# Editing a minibinder against a PilT domain protein

The target was a PilT domain protein from Methanomicrobiales.

Target sequence: MNIADLEEGTVFLDTNILLYAYTTTRFSLSCERLLEKIQAGDITGYINATVLDEFFHKALLTELYTEKHLSPREAIAYIKKYPEILLDLNTPYVMAREILEEYNLTVLETSNLPGDALLISQRYGLLFSDALHAASARNHHIDYFATNDRDFDRVDFLTLARPSAEPIS

Starting binder sequence: MEEIEVKAELRRDKNGKKVAVLTGKKGDREETLIFPVPESFPLEFLKKDPEFLVWLMKDLFKPVLQ

Predicted complex (target, then binder):
Amino acid sequence: MNIADLEEGTVFLDTNILLYAYTTTRFSLSCERLLEKIQAGDITGYINATVLDEFFHKALLTELYTEKHLSPREAIAYIKKYPEILLDLNTPYVMAREILEEYNLTVLETSNLPGDALLISQRYGLLFSDALHAASARNHHIDYFATNDRDFDRVDFLTLARPSAEPIS
Amino acid sequence: MEEIEVKAELRRDKNGKKVAVLTGKKGDREETLIFPVPESFPLEFLKKDPEFLVWLMKDLFKPVLQ
């Protein structure tokens, strides 16, 4: 189904939904509107810590690319040599704190899910982090799984909600 | 063969902010990603790491069932 059609219930957000909400793509507006419905309390939204980790990682590497002209490999080496640079990279931290605090999202515990995630990974051909997201949605009986990643199409216990495309203004 | 090819350019948005505009092509599919960059950000750097630009755009090109 289309995430624009969600008006109530529970939804787990895959990382790409947050990435689209924080950038400009043809999927961005539908993801922003979903976050607004969650913030308003019309829909109950969920992530796990691994979603936030994946979002923050991409945001951090993008910031080092744009502000310091560092490739991903150079960025990792630079942080290891000069860890205090993280004090100066405010935007990734501001975005991550907004996700944690401003949209009424619940961060699910995953400490008891790695075994289920390994089974899901093997059965459905998912990398571990994707399998952990699927396990999180199943374990917590979440109605919808919001993602643009079609690798989840093969996961028969998920009800997918996909972002809609709109022209970039 | 389904390689993502990325073309990058610098533009200014409606508010006058400098932005990078990435256009990715995978077969007949085309997607656009726009993000802000500093005023000092050089065009040459957009071409330095094409694999990173692909990594930024890959989620826009989810597999489509044939």
């Amino acid at each position: 189904m289309n995430i624009a059609d969600l008006e109530e219930g529970t939804v787990f957000l895959d990382t790409n939904i947050l990435l689209y909400a924080y950038t400009t793509t043809r999927f961005s507006l539908s993801c922003e509107r979903l976050l607004e419905k969650i913030q308003a309390g019309d829909i109950t939204g969920y992530i796990n810590a691994t979603v936030l980790d994946e979002f923050f990682h991409k945001a951090l590497l993008t910031e080092l690319y744009t502000e310091k002209h560092l490739s991903p490999r150079e960025a990792i080496a630079y942080i290891k040599k000069y860890p205090e640079i993280l004090l100066d990279l405010n935007t990734p931290y501001v975005m991550a704190r907004e996700i944690l605090e401003e949209y009424n999202l619940t961060v699910l515990e995953t400490s008891n899910l790695p075994g289920d995630a390994l089974l899901i990974s093997q059965r459905y051909g998912l990398l571990f982090s994707d399998a952990l997201h699927a396990a999180s949605a199943r374990n917590h009986h979440i109605d919808y799984f919001a993602t643009n990643d079609r690798d989840f199409d093969r996961v028969d216990f998920l009800t997918l909600a996909r972002p809609s495309a709109e022209p970039i203004s | 063969m389904e390689e993502i090819e990325v073309k990058a350019e610098l533009r200014r948005d409606k508010n006058g902010k400098k932005v990078a505009v990435l256009t990715g092509k995978k077969g007949d599919r085309e997607e656009t990603l726009i993000f802000p960059v500093p005023e000092s950000f050089p065009l040459e750097f957009l071409k330095k790491d094409p694999e990173f630009l692909v990594w930024l755009m890959k989620d826009l090109f989810k597999p489509v069932l044939q």

All structures and outcomes described here were computed from models of the interface, not measured.

## Trial 1: I34Q and P38L

Together, I34Q and P38L were predicted to be deleterious relative to the starting design, which remained the template, the best design so far. Binder I34, on strand 3, had lain against target T24 and paired with its backbone, while loop residue P38 had rested on target T66 and E67. The variant could not be placed reliably on the target, so neither edit's role could be traced.

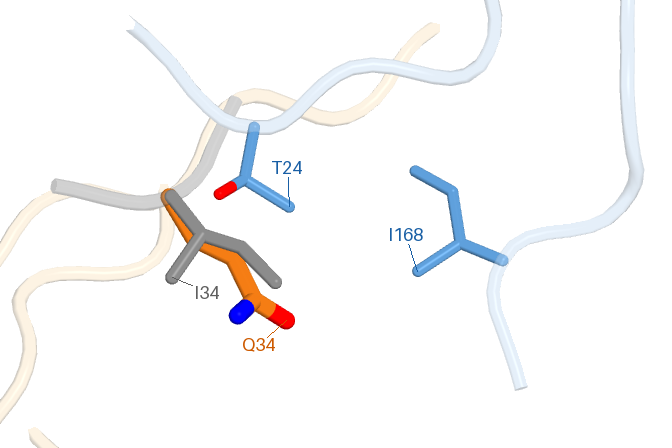
I34Q beside target T24 and I168, with the old side chain gray, the new one orange and target residues blue. The close-ups each come from a single predicted structure, whose polar contacts are dashed; the text follows the consensus of the predictions, so the two can differ.

## Trial 2: E31Q and F41W

The variant carrying E31Q and F41W underperformed severely in silico. In the template, binder E31 formed a salt bridge with target R26, and F41 lay against target Y65, T66 and H69. No dependable binding geometry emerged after the edits. Glutamine's lack of charge, tryptophan's bulk, or both could have been responsible.

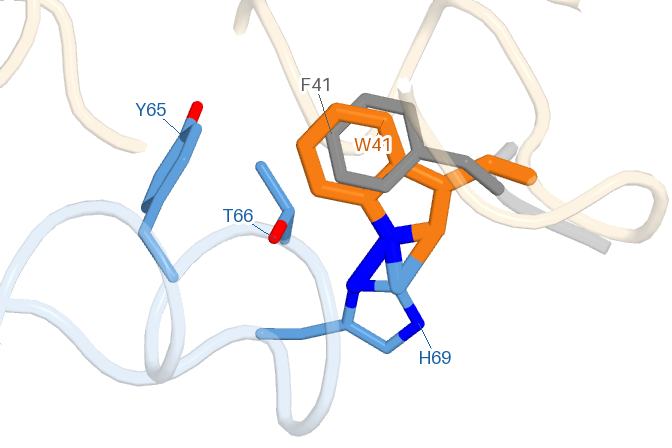
F41W with target Y65, T66 and H69.

## Trial 3: K48S

K48S was predicted to be neutral and was not kept. The lysine, in helix 1, had formed a salt bridge with target E74, whereas serine found no lasting partner. Elsewhere, binder L46 and V64 gained contacts with target Y65 and R150, respectively, and binder L53 lost its contact with Y65. Either the salt bridge contributed little or these shifts offset its loss.

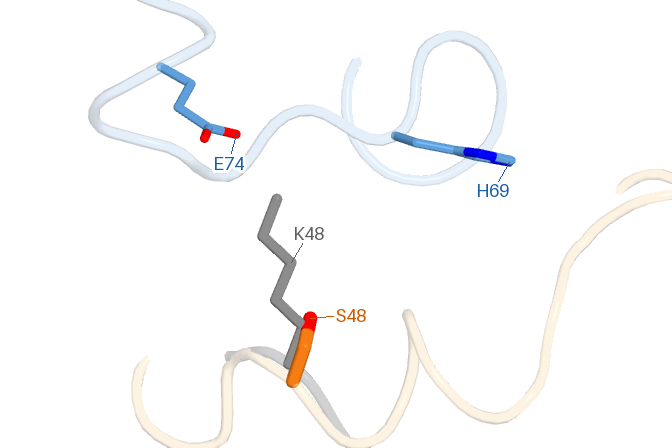
K48S with target H69 and E74.

## Trial 4: F41L

F41L outperformed the template by a wide margin in silico and was carried forward. Phenylalanine had reached from its loop to target Y65, T66 and H69, but leucine touched only T66, and binder F35, P42 and F45 also lost some packing. In exchange, the backbones of binder L46 and D49 formed hydrogen bonds to target Y65, and D49 settled against it. The smaller hydrophobic side chain may have let the binder fit better around this tyrosine.

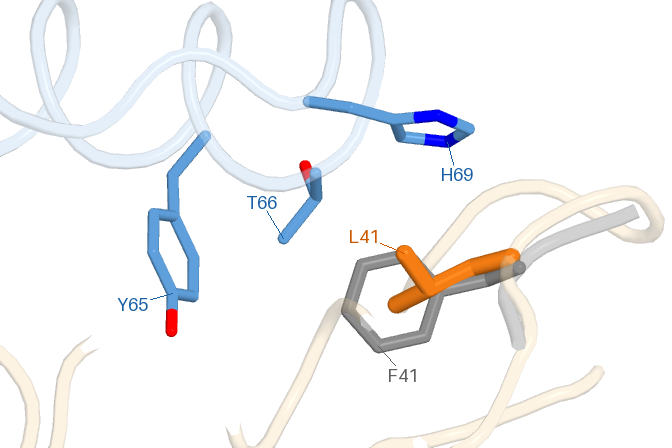
F41L with target Y65, T66 and H69.

## Trial 5: T32S and K48E

Combining T32S with K48E was predicted to be deleterious. Binder T32 had leaned on target I168, which serine, a methyl group smaller, only grazed. In this template, K48 made hydrogen bonds with target Y65 and the H69 backbone besides its salt bridge to E74; glutamate merely brushed Y65. A negative charge near target E74 was plausibly less welcome than the earlier uncharged serine, although T32S may have shared the cost.

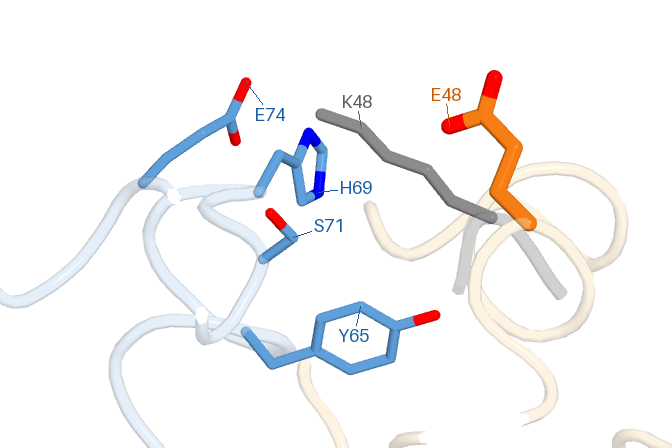
K48E with target Y65, H69, S71 and E74.

## Trial 6: L60F

L60F underperformed in silico. The leucine, in helix 2, had nestled among target Y20, T25 and F27. Phenylalanine kept Y20 and T25 but exchanged F27 for L19, which binder D59 now touched as well. The flat, rigid ring may have fitted this patch less well than the branched leucine.

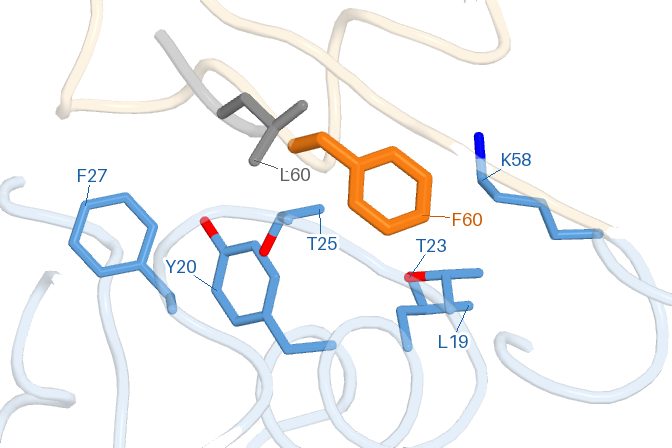
L60F with target L19, Y20, T23, T25, F27 and K58.

## Trial 7: F45V

F45V was predicted to be beneficial and joined F41L in the template. Valine preserved both interactions of this helix 1 position, a hydrogen bond from its backbone to target Y65 and contact with target H69. Binder K48 additionally came to rest against Y65. The aromatic ring was apparently dispensable, and its removal may have let the helix sit more snugly.

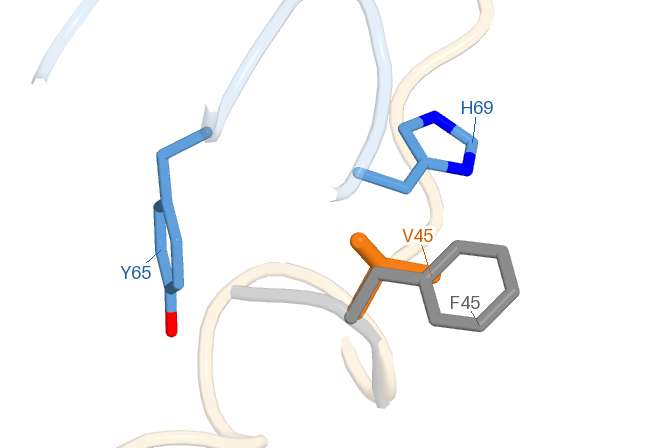
F45V with target Y65 and H69.

## Trial 8: I34T and P42S

With I34T and P42S, the design underperformed in silico. Threonine, β-branched like isoleucine, retained the backbone pairing and packing with target T24, while serine gave up proline's faint contact with target H69. Binder T32 also parted from target I168, and binder L65 from target R150. A less hydrophobic strand or a more flexible loop might explain the result, but the edits were not tested separately.

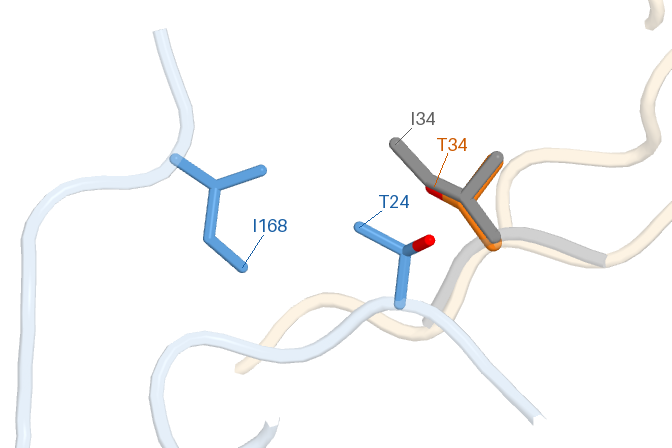
I34T with target T24 and I168.

## Trial 9: I34M

The predicted effect of I34M was neutral, so isoleucine stayed. Methionine lay against target T24 and kept the hydrogen bond between the backbones. Because that bond needs no particular side chain, another nonpolar residue of similar size could apparently serve equally well.

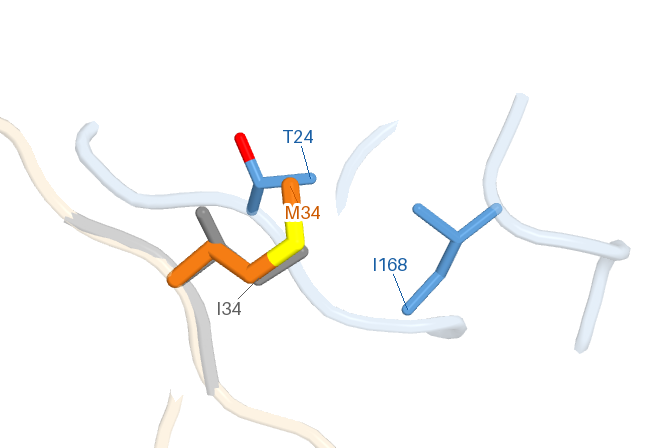
I34M with target T24 and I168.

## Trial 10: E31Y

E31Y was predicted to be deleterious. Tyrosine reached from strand 3 to target R26 and F27, but could not replace glutamate's salt bridge with the arginine. The backbone of binder K48 also lost its hydrogen bond to target Y65. Charge pairing seemed to be worth more here than added aromatic contact.

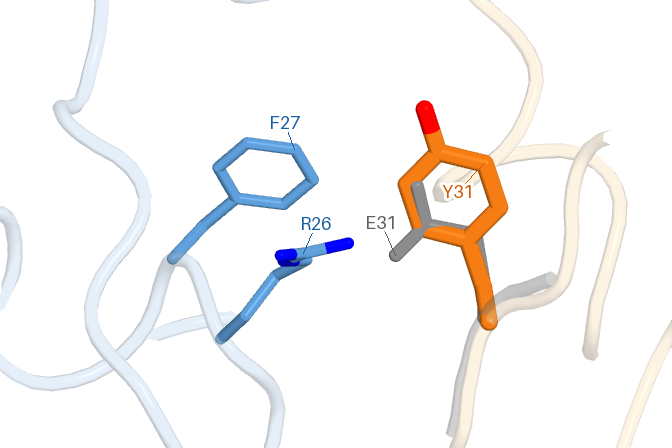
E31Y with target R26 and F27.

## Trial 11: E31W

E31W greatly underperformed the template in silico. Tryptophan lost the salt bridge and scarcely reached target R26. Although binder L60 and F61 gained contacts, the backbones of K48 and D59 lost hydrogen bonds to target Y65 and Y20, respectively, and binder W55 left target H57. The bulky indole may have compounded the loss of charge by disturbing the wider interface.

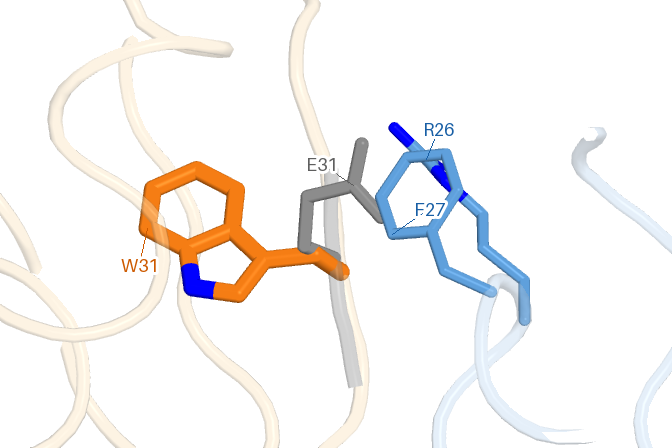
E31W with target R26 and F27.

## Trial 12: V64A

V64A was neutral in the predictions and was not adopted. Valine and alanine alike only skimmed target R150 from the binder's C-terminal loop, so shortening the side chain probably removed little of value. Neighboring binder L65 lost its contact with R150 at no evident cost.

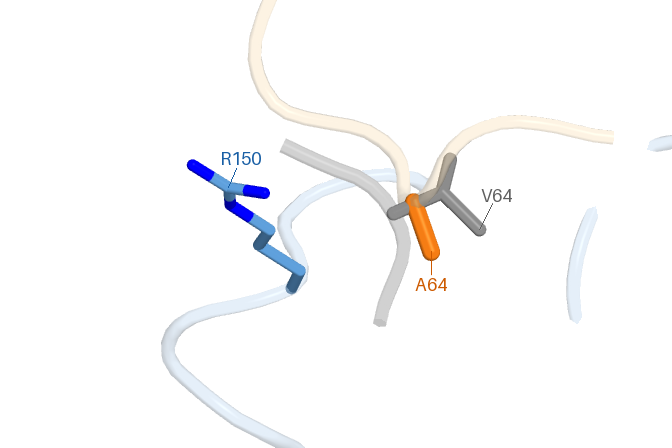
V64A with target R150.

## Trial 13: F52L and L56Y

The pair F52L and L56Y was predicted to be strongly deleterious. From helix 2, F52 had fitted among target L61, T62, Y65 and P72, and L56 had lain along target K58. The variant's position on the target was too uncertain for new contacts to be read. Leucine may have underfilled the first site, or tyrosine crowded the second.

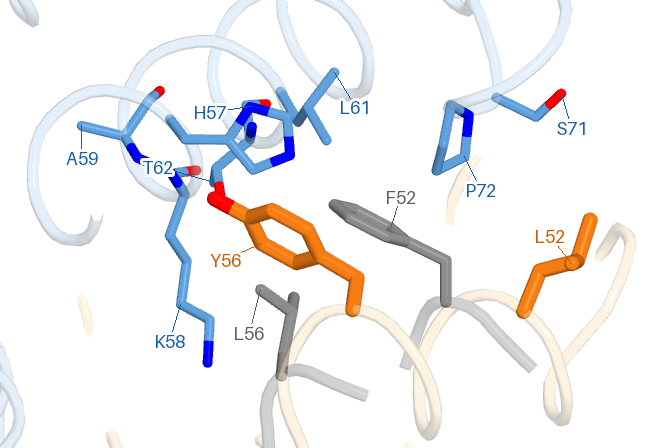
F52L and L56Y, laid onto the template's pose, with target H57, K58, A59, L61, T62, S71 and P72.

## Trial 14: R29A and V64Y

The design with R29A and V64Y outperformed the template in silico and replaced it. Binder R29, on strand 3, had held a positive charge near target R26, whereas alanine made no persistent contact. Tyrosine traded valine's glancing contact with target R150 for a hydrogen bond to R26. Binder E31 kept its salt bridge while its packing shifted from target R26 to F27. Relief of repulsion and the new hydrogen bond were both plausible causes, and neither was isolated.

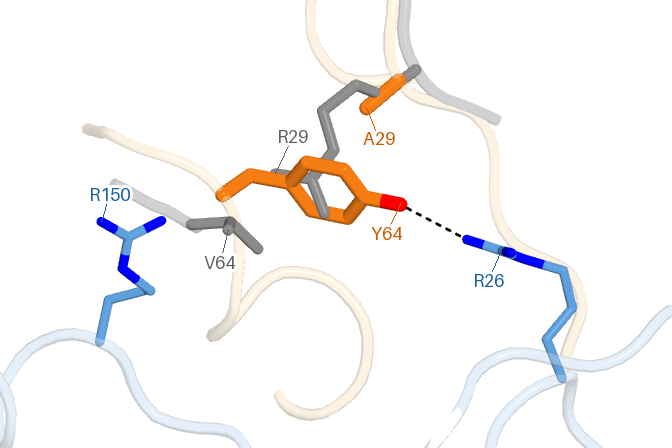
V64Y and R29A with target R26 and R150.

## Trial 15: P63Q

P63Q was predicted to be neutral, leaving the template unchanged. The loop proline had rested on target N148. Glutamine paired with that residue's backbone, hydrogen-bonded to target R26 and touched F27. However, binder K62 lost its salt bridge with target D149, and the packing of binder E31 returned from F27 to R26. The gains and losses may have cancelled.

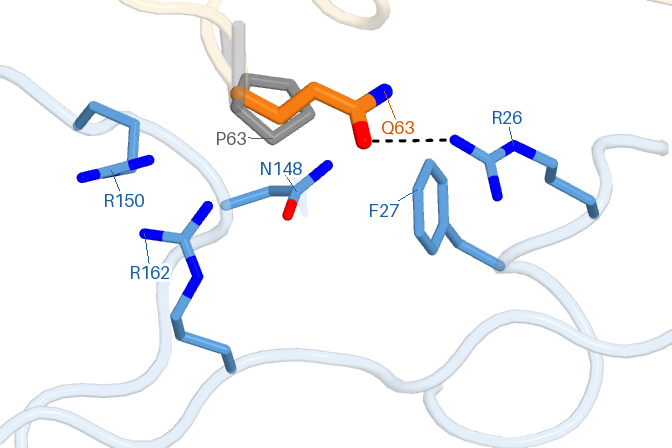
P63Q with target R26, F27, N148, R150 and R162.

## Trial 16: F35I and F52W

F35I together with F52W underperformed in silico. On strand 3, F35 had pressed against target T62, but isoleucine only grazed T23, T62 and T66. Tryptophan kept the same neighbors as F52, and binder L56 gained contact with target T62, yet binder D49 lost its interactions with target Y65 and S71. The larger ring may have displaced D49, or isoleucine may have left a gap.

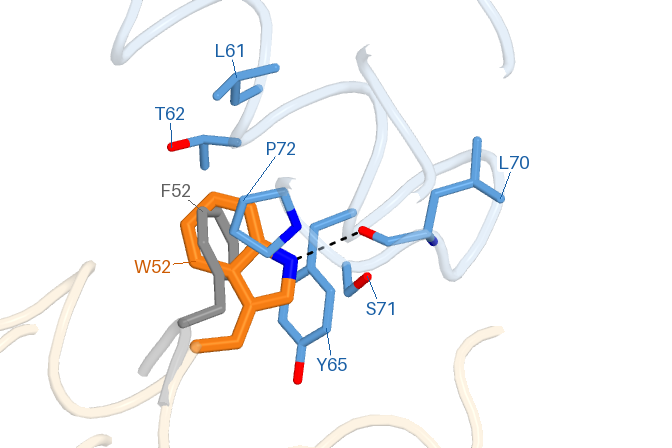
F52W with target L61, T62, Y65, L70, S71 and P72.

## Trial 17: L53A

L53A was predicted to be deleterious. This helix 2 leucine had made only marginal contact with target Y65, and alanine made none consistently. Binder D49 also lost touch with target S71. The direct contacts hardly explained the result; leucine may have supported the binder's own fold.

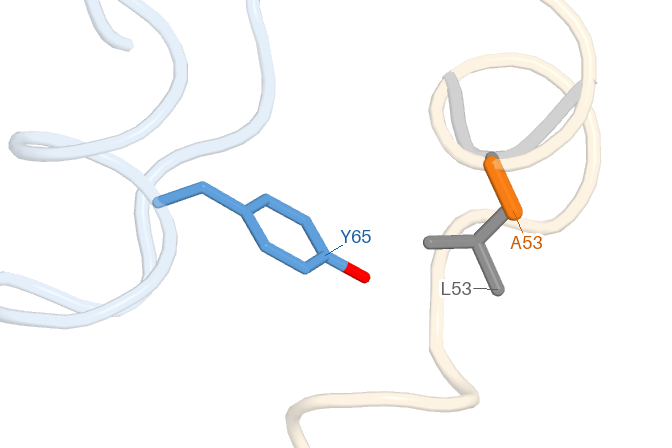
L53A with target Y65.

## The design with R29A, F41L, F45V and V64Y

The best design came from trial 14. It far outperformed the starting binder in silico, and its interface was predicted with confidence.

Final binder sequence: MEEIEVKAELRRDKNGKKVAVLTGKKGDAEETLIFPVPESLPLEVLKKDPEFLVWLMKDLFKPYLQ

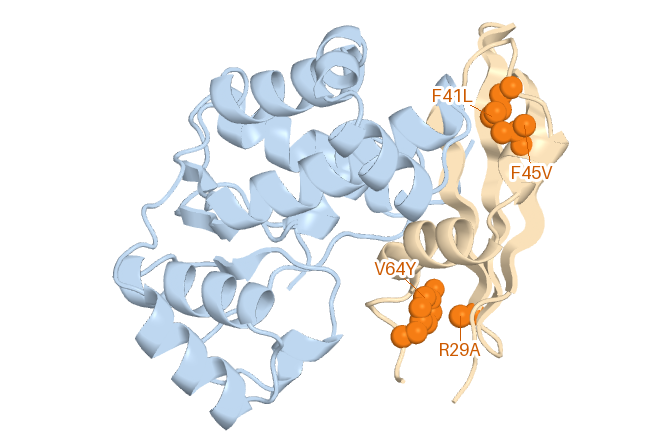
The whole final complex, with the target pale blue, the binder pale orange and side chains that differ from the start as orange spheres.

Along strand 3, the predictions favored isoleucine or methionine at binder position 34, paired with the backbone of target T24. Around target R26, they favored glutamate at binder position 31, along with the combination of an uncharged residue at 29 and a hydrogen-bonding tyrosine at 64.

Near target Y65, T66 and H69, they preferred modest aliphatic side chains to phenylalanine: leucine at binder position 41 and valine at 45, with the backbone of helix 1 and the following loop hydrogen-bonded to Y65. Helix 2 supplied a hydrophobic face, with F52 and W55 against the target helix around L61, and L60 against target Y20, T25 and F27. Binder D59 paired with target K58, although neither D59 nor W55 was varied.

The predictions disfavored aromatic residues at binder positions 31 and 60 and alanine at 53. Tryptophan at 41, glutamate at 48, polar residues at 34 and replacements of F52 were also suspect, though each appeared only alongside another edit. Overall, the models favored complementary charges and closely fitting side chains over added bulk.